# Fitting a helical minibinder to an Aha1-like protein

How do you grip a patch of protein made largely of loops and charged side chains? Water already suits such a surface, so any polar group that a binder buries needs a replacement partner. That is the problem posed by our target, the Activator of Hsp90 ATPase homologue 1/2-like C-terminal domain-containing protein from Agreia.

Here is the target: MADYSRPNTSAGWDVGVRQTVLGSRKAVWAFLVGEGLPLWLGKTTKLPLVKGAAYETDDDITGRVLSVQPGVDLRVSWRPGEWNHDSTLQLSLKEADGATTISFHQQKLTSRDERKMMLGRWKGVASDLEKALKRQAK

And here is the 76-residue minibinder we start from: PLVNADTPEEWLVKMRRLLEGQISHSSAEREAFYQRADDELNAVIARTGPSEEEAIGYKERFYHMLEETDALAEAQ

Predicted structure:
């Protein structure tokens, strides 16, 4: 029985990273889709928050916005130029206990080695974001 | 199929036993098995339709099991 509502869940390796940071969900969102873009998306200064909008970064990452729930959830396709495949990258925010948890989840990775490489990358991103947002909250 | 299971939970329980058998295999043999297992878990998730949060959790548990298996294999 085909389940066309889930075509991407039958393929690929996943990776997820979470980081709790200082700041409200609104403040963290504004940073992530503004000044913080170079820390996680790629070297760029803006991202149109419109479903279907394409983006390309100065460090050769391409994709498009797949869905946006402002202040809560952003899903993009995310492909470095050296890859021969696309991936899906989702960030989501959950506020609790006076802080905000940023979750990154990437899908459609083509091997366990690629997953391990991306795990290392997102862990570095999480650390960089924590430091940047702590400095901003001062 | 590597595992005959109706749910991701059942699949994970049975897969843990199969992974015990992988400890004595080479790194290359284990990676080939892991790829088949990941494909199979993706298929179980697709046909049973858990929430996105639940699906992420099942994949994370599976990947933790793979890291444990590699650690045990390398300790020998």
């Amino acid at each position: 029985m085909a389940d066309y509502s889930r075509p991407n869940t039958s393929a690929g390796w996943d990776v997820g990273v979470r980081q709790t940071v200082l700041g409200s969900r609104k403040a963290v969102w504004a940073f992530l889709v503004g000044e913080g873009l170079p820390l996680w998306l790629g070297k760029t200064t803006k991202l149109p928050l419109v479903k279907g909008a394409a983006y390309e970064t100065d460090d050769d990452i391409t994709g498009r916005v797949l869905s946006v729930q402002p202040g809560v959830d952003l899903r993009v396709s995310w492909r470095p130029g050296e890859w021969n495949h696309d991936s899906t990258l989702q960030l989501s925010l959950k506020e609790a206990d006076g802080a905000t948890t940023i979750s990154f989840h990437q899908q459609k990775l083509t091997s366990r080695d690629e997953r391990k490489m991306m795990l290392g990358r997102w862990k570095g991103v999480a650390s960089d974001l924590e430091k940047a947002l702590k400095r901003q909250a001062k | 199929p590597l595992v005959n299971a109706d749910t991701p939970e059942e699949w994970l329980v049975k897969m843990r036993r199969l992974l015990e058998g992988q400890i004595s295999h080479s790194s290359a043999e284990r990676e080939a098995f892991y790829q088949r297992a990941d494909d199979e878990l993706n298929a179980v998730i697709a046909r049973t339709g858990p929430s996105e949060e639940e699906a992420i959790g099942y994949k994370e548990r599976f990947y933790h099991m793979l890291e444990e298996t590699d650690a045990l294999a390398e300790a020998q």

The binder's second and third helices face a target loop containing Gly12, Trp13 and Asp14, and a target helix carrying Arg112, Arg115 and Lys116. All the structures and outcomes we will discuss are computed predictions, plausible but untested by experiment. Each round makes one substitution in the parent sequence, meaning the best design so far.

## Round 1: p.Tyr34Arg

Let us begin in the binder's second helix, where Tyr34 rests against the target's Trp13 and Arg112. With arginine there, the design is predicted to bind much more weakly. No reliable bound arrangement emerges. Probably we have both removed a useful ring and set one positive charge against another.

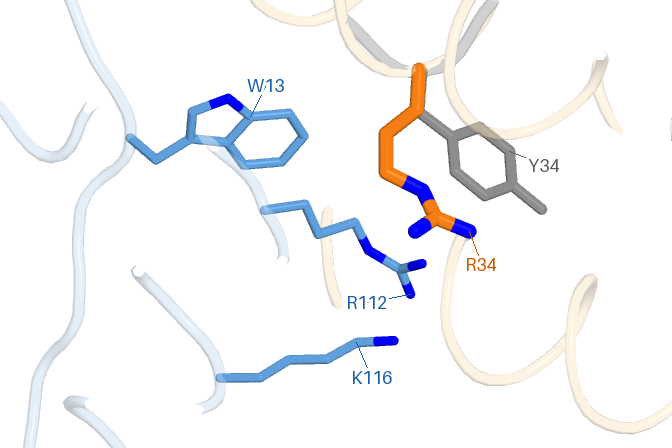
The p.Tyr34Arg variant is overlaid on the parent's pose, with the old side chain gray, the new one orange, and target residues Trp13, Arg112 and Lys116 blue. Here and below, any dashes link polar atoms that lie close in one sampled model; the text follows the consensus of the predictions, so the two can differ.

## Round 2: p.Tyr34Glu

Now give the same tyrosine, beside target Trp13 and Arg112, a negatively charged replacement. The modelled interface deteriorates sharply, and again the binder's placement is uncertain. Since neither charge works, the likely requirement is the broad packing surface of the ring.

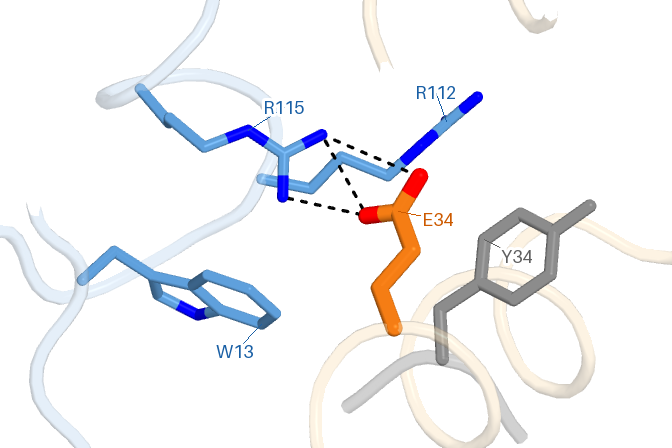
Here p.Tyr34Glu appears with target Trp13, Arg112 and Arg115.

## Round 3: p.Glu67Arg

In the third helix, binder Glu67, which only grazes target Arg112, becomes arginine. The modelled interaction gets far weaker, leaving no trustworthy contacts to inspect. Charges act at a distance, so this basic stretch of the target may favor an acid nearby and repel an arginine.

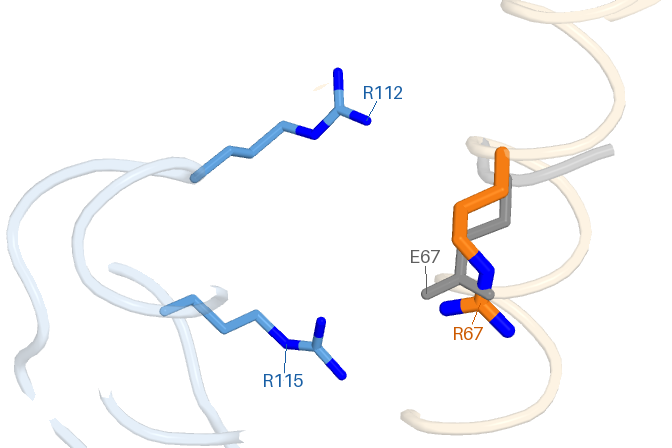
Target Arg112 and Arg115 are drawn with p.Glu67Arg.

## Round 4: p.Tyr63Ala

Binder Tyr63, in the third helix, lies against target Trp13, Asp14 and Arg115 and hydrogen-bonds to the backbone of Asp14. Cut it back to alanine, and predicted binding is much weaker. The binder finds no convincing position, presumably because a methyl group replaces neither the ring nor its hydroxyl.

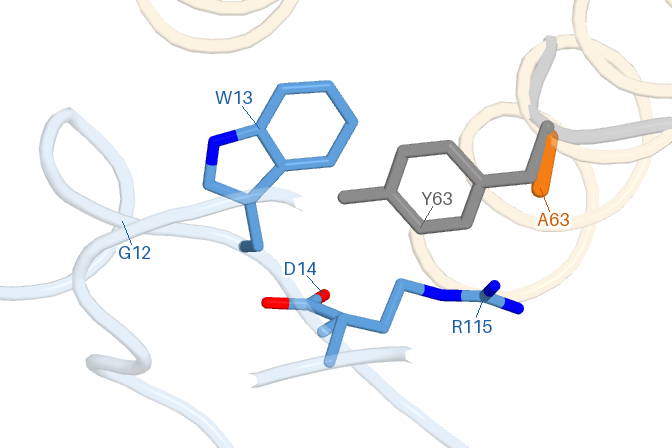
Overlaid on the parent's pose, p.Tyr63Ala is shown with target Gly12, Trp13, Asp14 and Arg115.

## Round 5: p.Ala46His

Next, histidine replaces Ala46, a residue of the binder's second helix with no lasting target contact. The design is predicted to bind more weakly. Histidine finds no regular partner either, so contacts do not explain this. One possibility is that alanine supports the helix better.

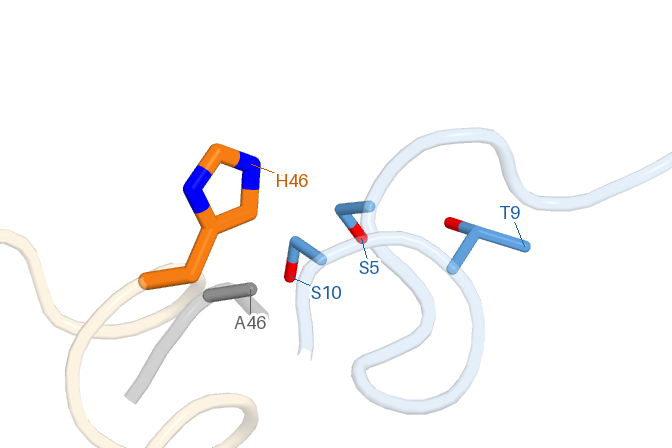
This view shows p.Ala46His with target Ser5, Thr9 and Ser10.

## Round 6: p.Ile56Val

Ile56, in the binder's third helix, leans on target His105, and valine shortens it by one carbon. The modelled interface deteriorates greatly. Yet valine still touches His105. The missing carbon may matter for a snug fit, although the contacts alone cannot account for so large an effect.

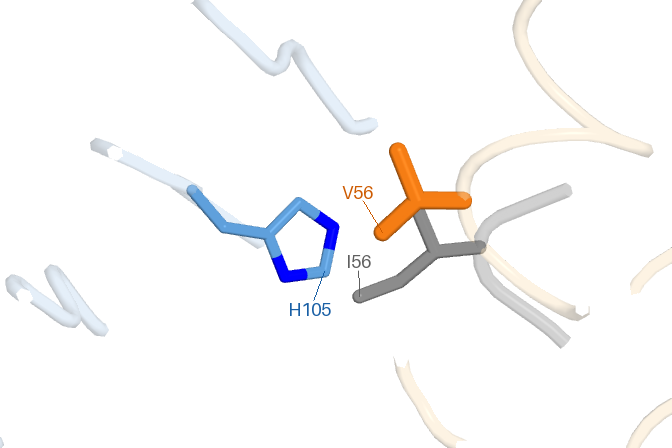
Target His105 is drawn beside p.Ile56Val.

## Round 7: p.Asn42His

Back in the second helix, binder Asn42 hydrogen-bonds to the backbone of target Gly12. With histidine in its place, the modelled interaction gets much weaker. The ring merely brushes target Thr9, Gly12 and Asp14, and binder Lys59 also loses its bond to the Gly12 backbone. Histidine can form hydrogen bonds, but apparently not with the geometry this loop requires.

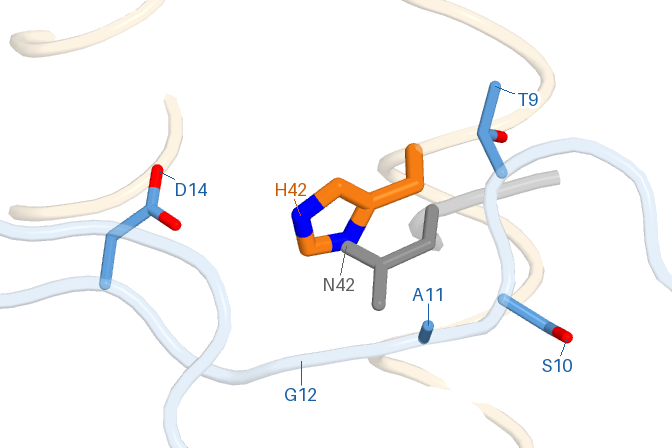
We see p.Asn42His with target Thr9, Ser10, Ala11, Gly12 and Asp14.

## Round 8: p.Pro50Gln

Pro50 sits in a binder loop, making no consistent contact with the target, and here it becomes glutamine. This variant is predicted to bind far more weakly, with no dependable docking position. Proline restricts the backbone, so it may help hold the second and third helices in register.

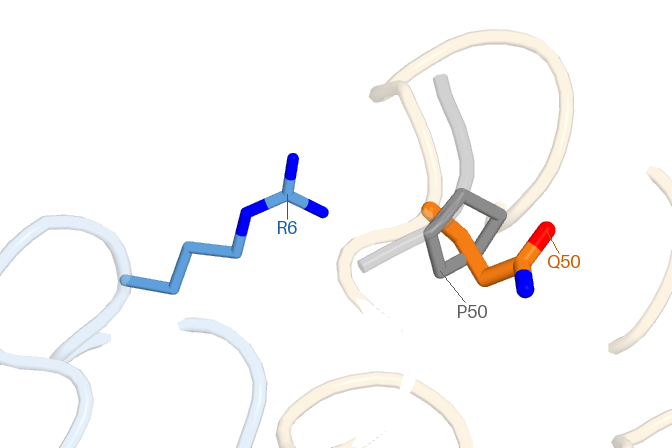
The p.Pro50Gln variant is superimposed on the parent's pose, with target Arg6 drawn.

## Round 9: p.Tyr63Lys

We return to binder Tyr63, with its contacts to target Trp13, Asp14 and Arg115, and put in lysine. The modelled interface deteriorates severely, and the complex is poorly defined. You might imagine lysine pairing with Asp14, but together with the alanine result, this suggests that length and charge cannot stand in for tyrosine's ring and hydroxyl.

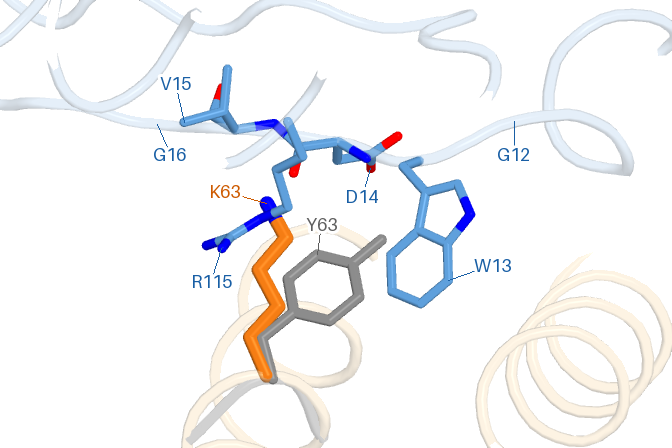
Laid onto the parent's pose, p.Tyr63Lys appears with target Gly12, Trp13, Asp14, Val15, Gly16 and Arg115.

## Round 10: p.Gln35Met

Gln35, in the binder's second helix, both touches target Trp13 and hydrogen-bonds to it. Methionine is similar in size but nonpolar. With it, the modelled interaction gets far weaker.

Methionine still touches Trp13, but the hydrogen bond disappears and the binder shifts. Binder Ile56 gains contact with target Gly16, while binder Asn42 and Lys59 lose their bonds to the target's Gly12 backbone, and Lys59 leaves target Asp14. The glutamine's bond seems to align the binder along the loop.

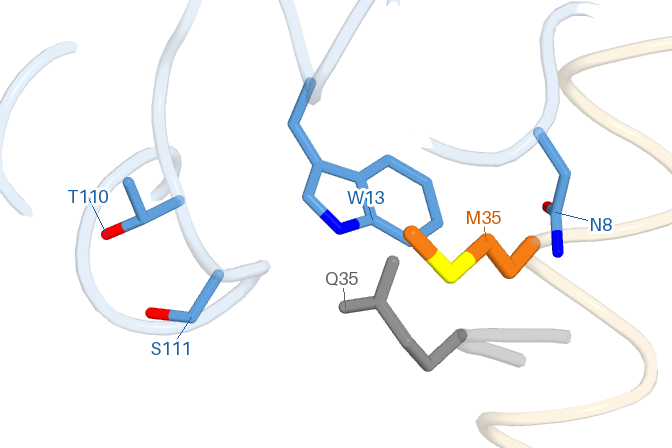
Target Asn8, Trp13, Thr110 and Ser111 accompany p.Gln35Met.

## Round 11: p.Leu18Ala

The parent sequence is still our starting design. In its first helix, Leu18, which has no persistent target contact, becomes alanine. The design is predicted to bind more tightly, and we carry this substitution forward. Ala18 has no such contact either, so the gain is presumably indirect, perhaps through how the binder's helices settle together.

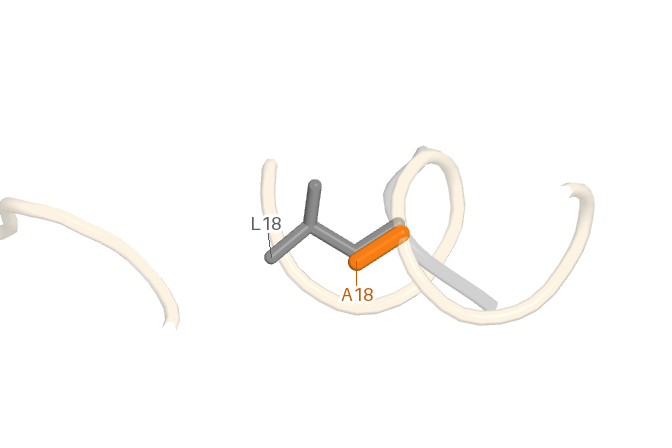
The p.Leu18Ala site is shown with no target residue near enough to draw.

## Round 12: p.Glu67Tyr

In the new parent sequence, binder Glu67 forms a salt bridge from the third helix to target Arg112. When tyrosine takes its place, the modelled interface deteriorates sharply. The binder cannot be placed with confidence. Both substitutions here remove a negative charge, which points to that charge as the useful feature.

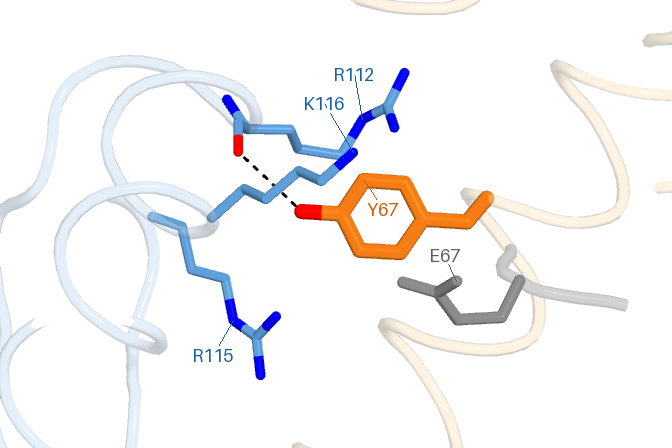
Here is p.Glu67Tyr with target Arg112, Arg115 and Lys116.

## Round 13: p.Phe62Ile

Phe62, in the binder's third helix, has no regular partner on the target. Exchanging it for isoleucine makes the modelled interaction weaker. Isoleucine also lacks a partner, yet the binder docks differently. Its branching close to the backbone, or the loss of the ring, may disturb the binder's own packing.

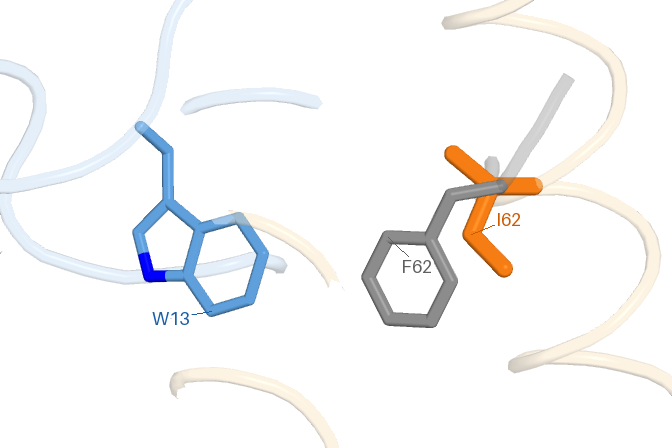
Target Trp13 is shown with p.Phe62Ile.

## Round 14: p.Asp38Asn

Binder Asp38, in the second helix, sits against target Trp13. Asparagine keeps its shape and removes its charge. The modelled interface improves, and this substitution joins p.Leu18Ala in the parent sequence.

Asn38 retains the Trp13 contact and adds a hydrogen bond to the target's Gly12 backbone. Binder Lys59 trades its Gly12 bond for a salt bridge with target Asp14, and binder Phe62 now reaches Trp13. Binder Tyr63 loses a hydrogen bond to Asp14 but keeps the one to its backbone. The likely advantage is that an amide can donate a hydrogen bond to a backbone carbonyl, which a carboxylate cannot.

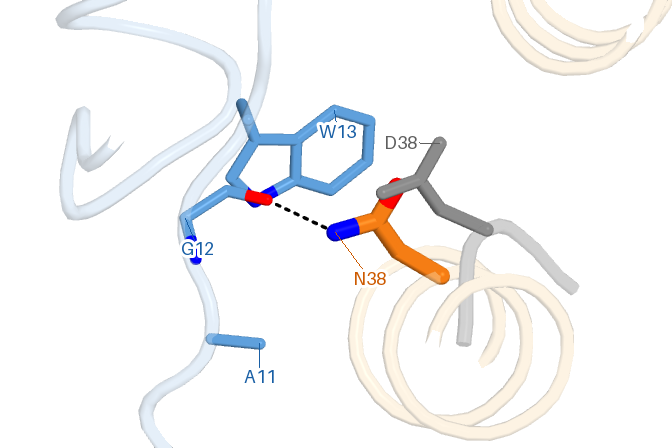
This close-up shows p.Asp38Asn with target Ala11, Gly12 and Trp13.

## Round 15: p.Asp70Glu

Asp70, in the binder's third helix, makes a salt bridge with target Arg112, and glutamate extends it by one carbon. Predicted binding is essentially unchanged, so the parent sequence keeps aspartate. The bridge survives, though binder Leu66 loses contact with Arg112. Charge appears to matter more here than exact reach.

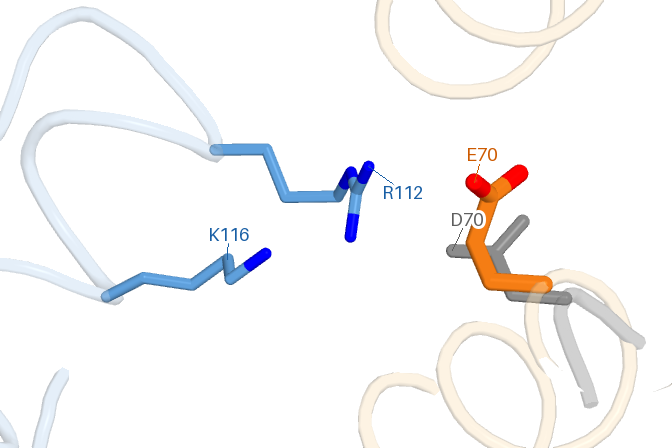
Target Arg112 and Lys116 are drawn with p.Asp70Glu.

## Round 16: p.Tyr63Phe

Binder Tyr63 still lies against target Trp13, Asp14 and Arg115 and bonds to the Asp14 backbone. Phenylalanine removes only its hydroxyl. The design is predicted to bind more weakly, and tyrosine stays. The ring keeps its packing partners, but the hydrogen bond is gone. The penalty is milder than those of alanine and lysine in the earlier parent sequence, suggesting that ring and hydroxyl both contribute.

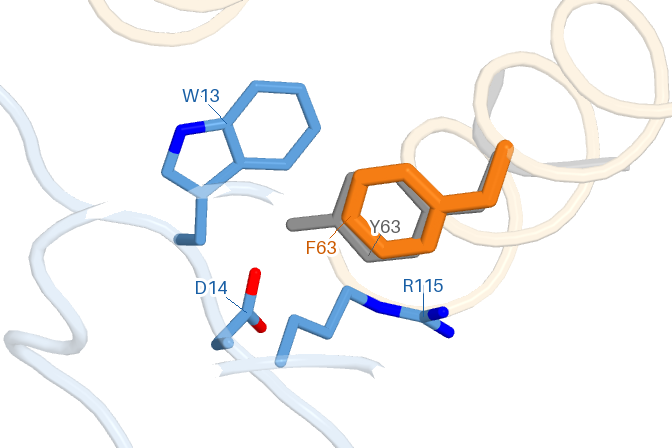
We see p.Tyr63Phe with target Trp13, Asp14 and Arg115.

## The resulting design: p.Leu18Ala + p.Asp38Asn

The best design overall carries p.Leu18Ala + p.Asp38Asn. It is predicted to bind much more tightly than the starting design, and its interface is modelled with confidence.

Here is its sequence: PLVNADTPEEWLVKMRRALEGQISHSSAEREAFYQRANDELNAVIARTGPSEEEAIGYKERFYHMLEETDALAEAQ

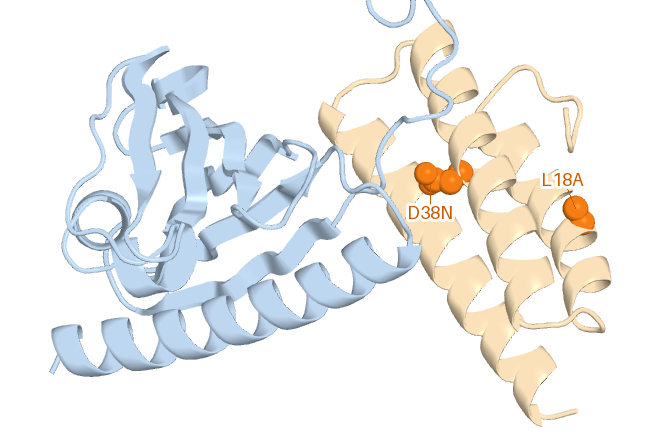
The whole final complex shows the target in pale blue, the binder in pale orange, and the side chains from p.Leu18Ala + p.Asp38Asn as orange spheres.

So what does this target want? Around its Trp13 loop, the predictions favor close packing combined with well-placed hydrogen bonds. On the binder, that means tyrosines at 34 and 63, glutamine at 35 to bond with Trp13, and asparagines at 38 and 42 to meet the target's Gly12 backbone. Binder Phe62 and Leu66 add nonpolar cover for Trp13, and isoleucine at 56 suits target His105.

Around that center, the predictions favor complementary charges. Binder acids at 31, 67 and 70 engage target Arg112, with Glu67 also reaching target Lys116 and either acid serving at 70. Binder Glu52 pairs with target Arg75, and binder Lys59 with target Asp14. Positions 31, 52, 59 and 66 are never varied, so their roles rest on modelled contacts alone.

The predictions argue against trading the tyrosines for charged residues, replacing the loop-binding amides with side chains that lose their hydrogen bonds, or removing the acid at 67. They also favor alanine at 18 and 46 and proline at 50, a reminder that residues with no lasting target contact can still shape a modelled interface.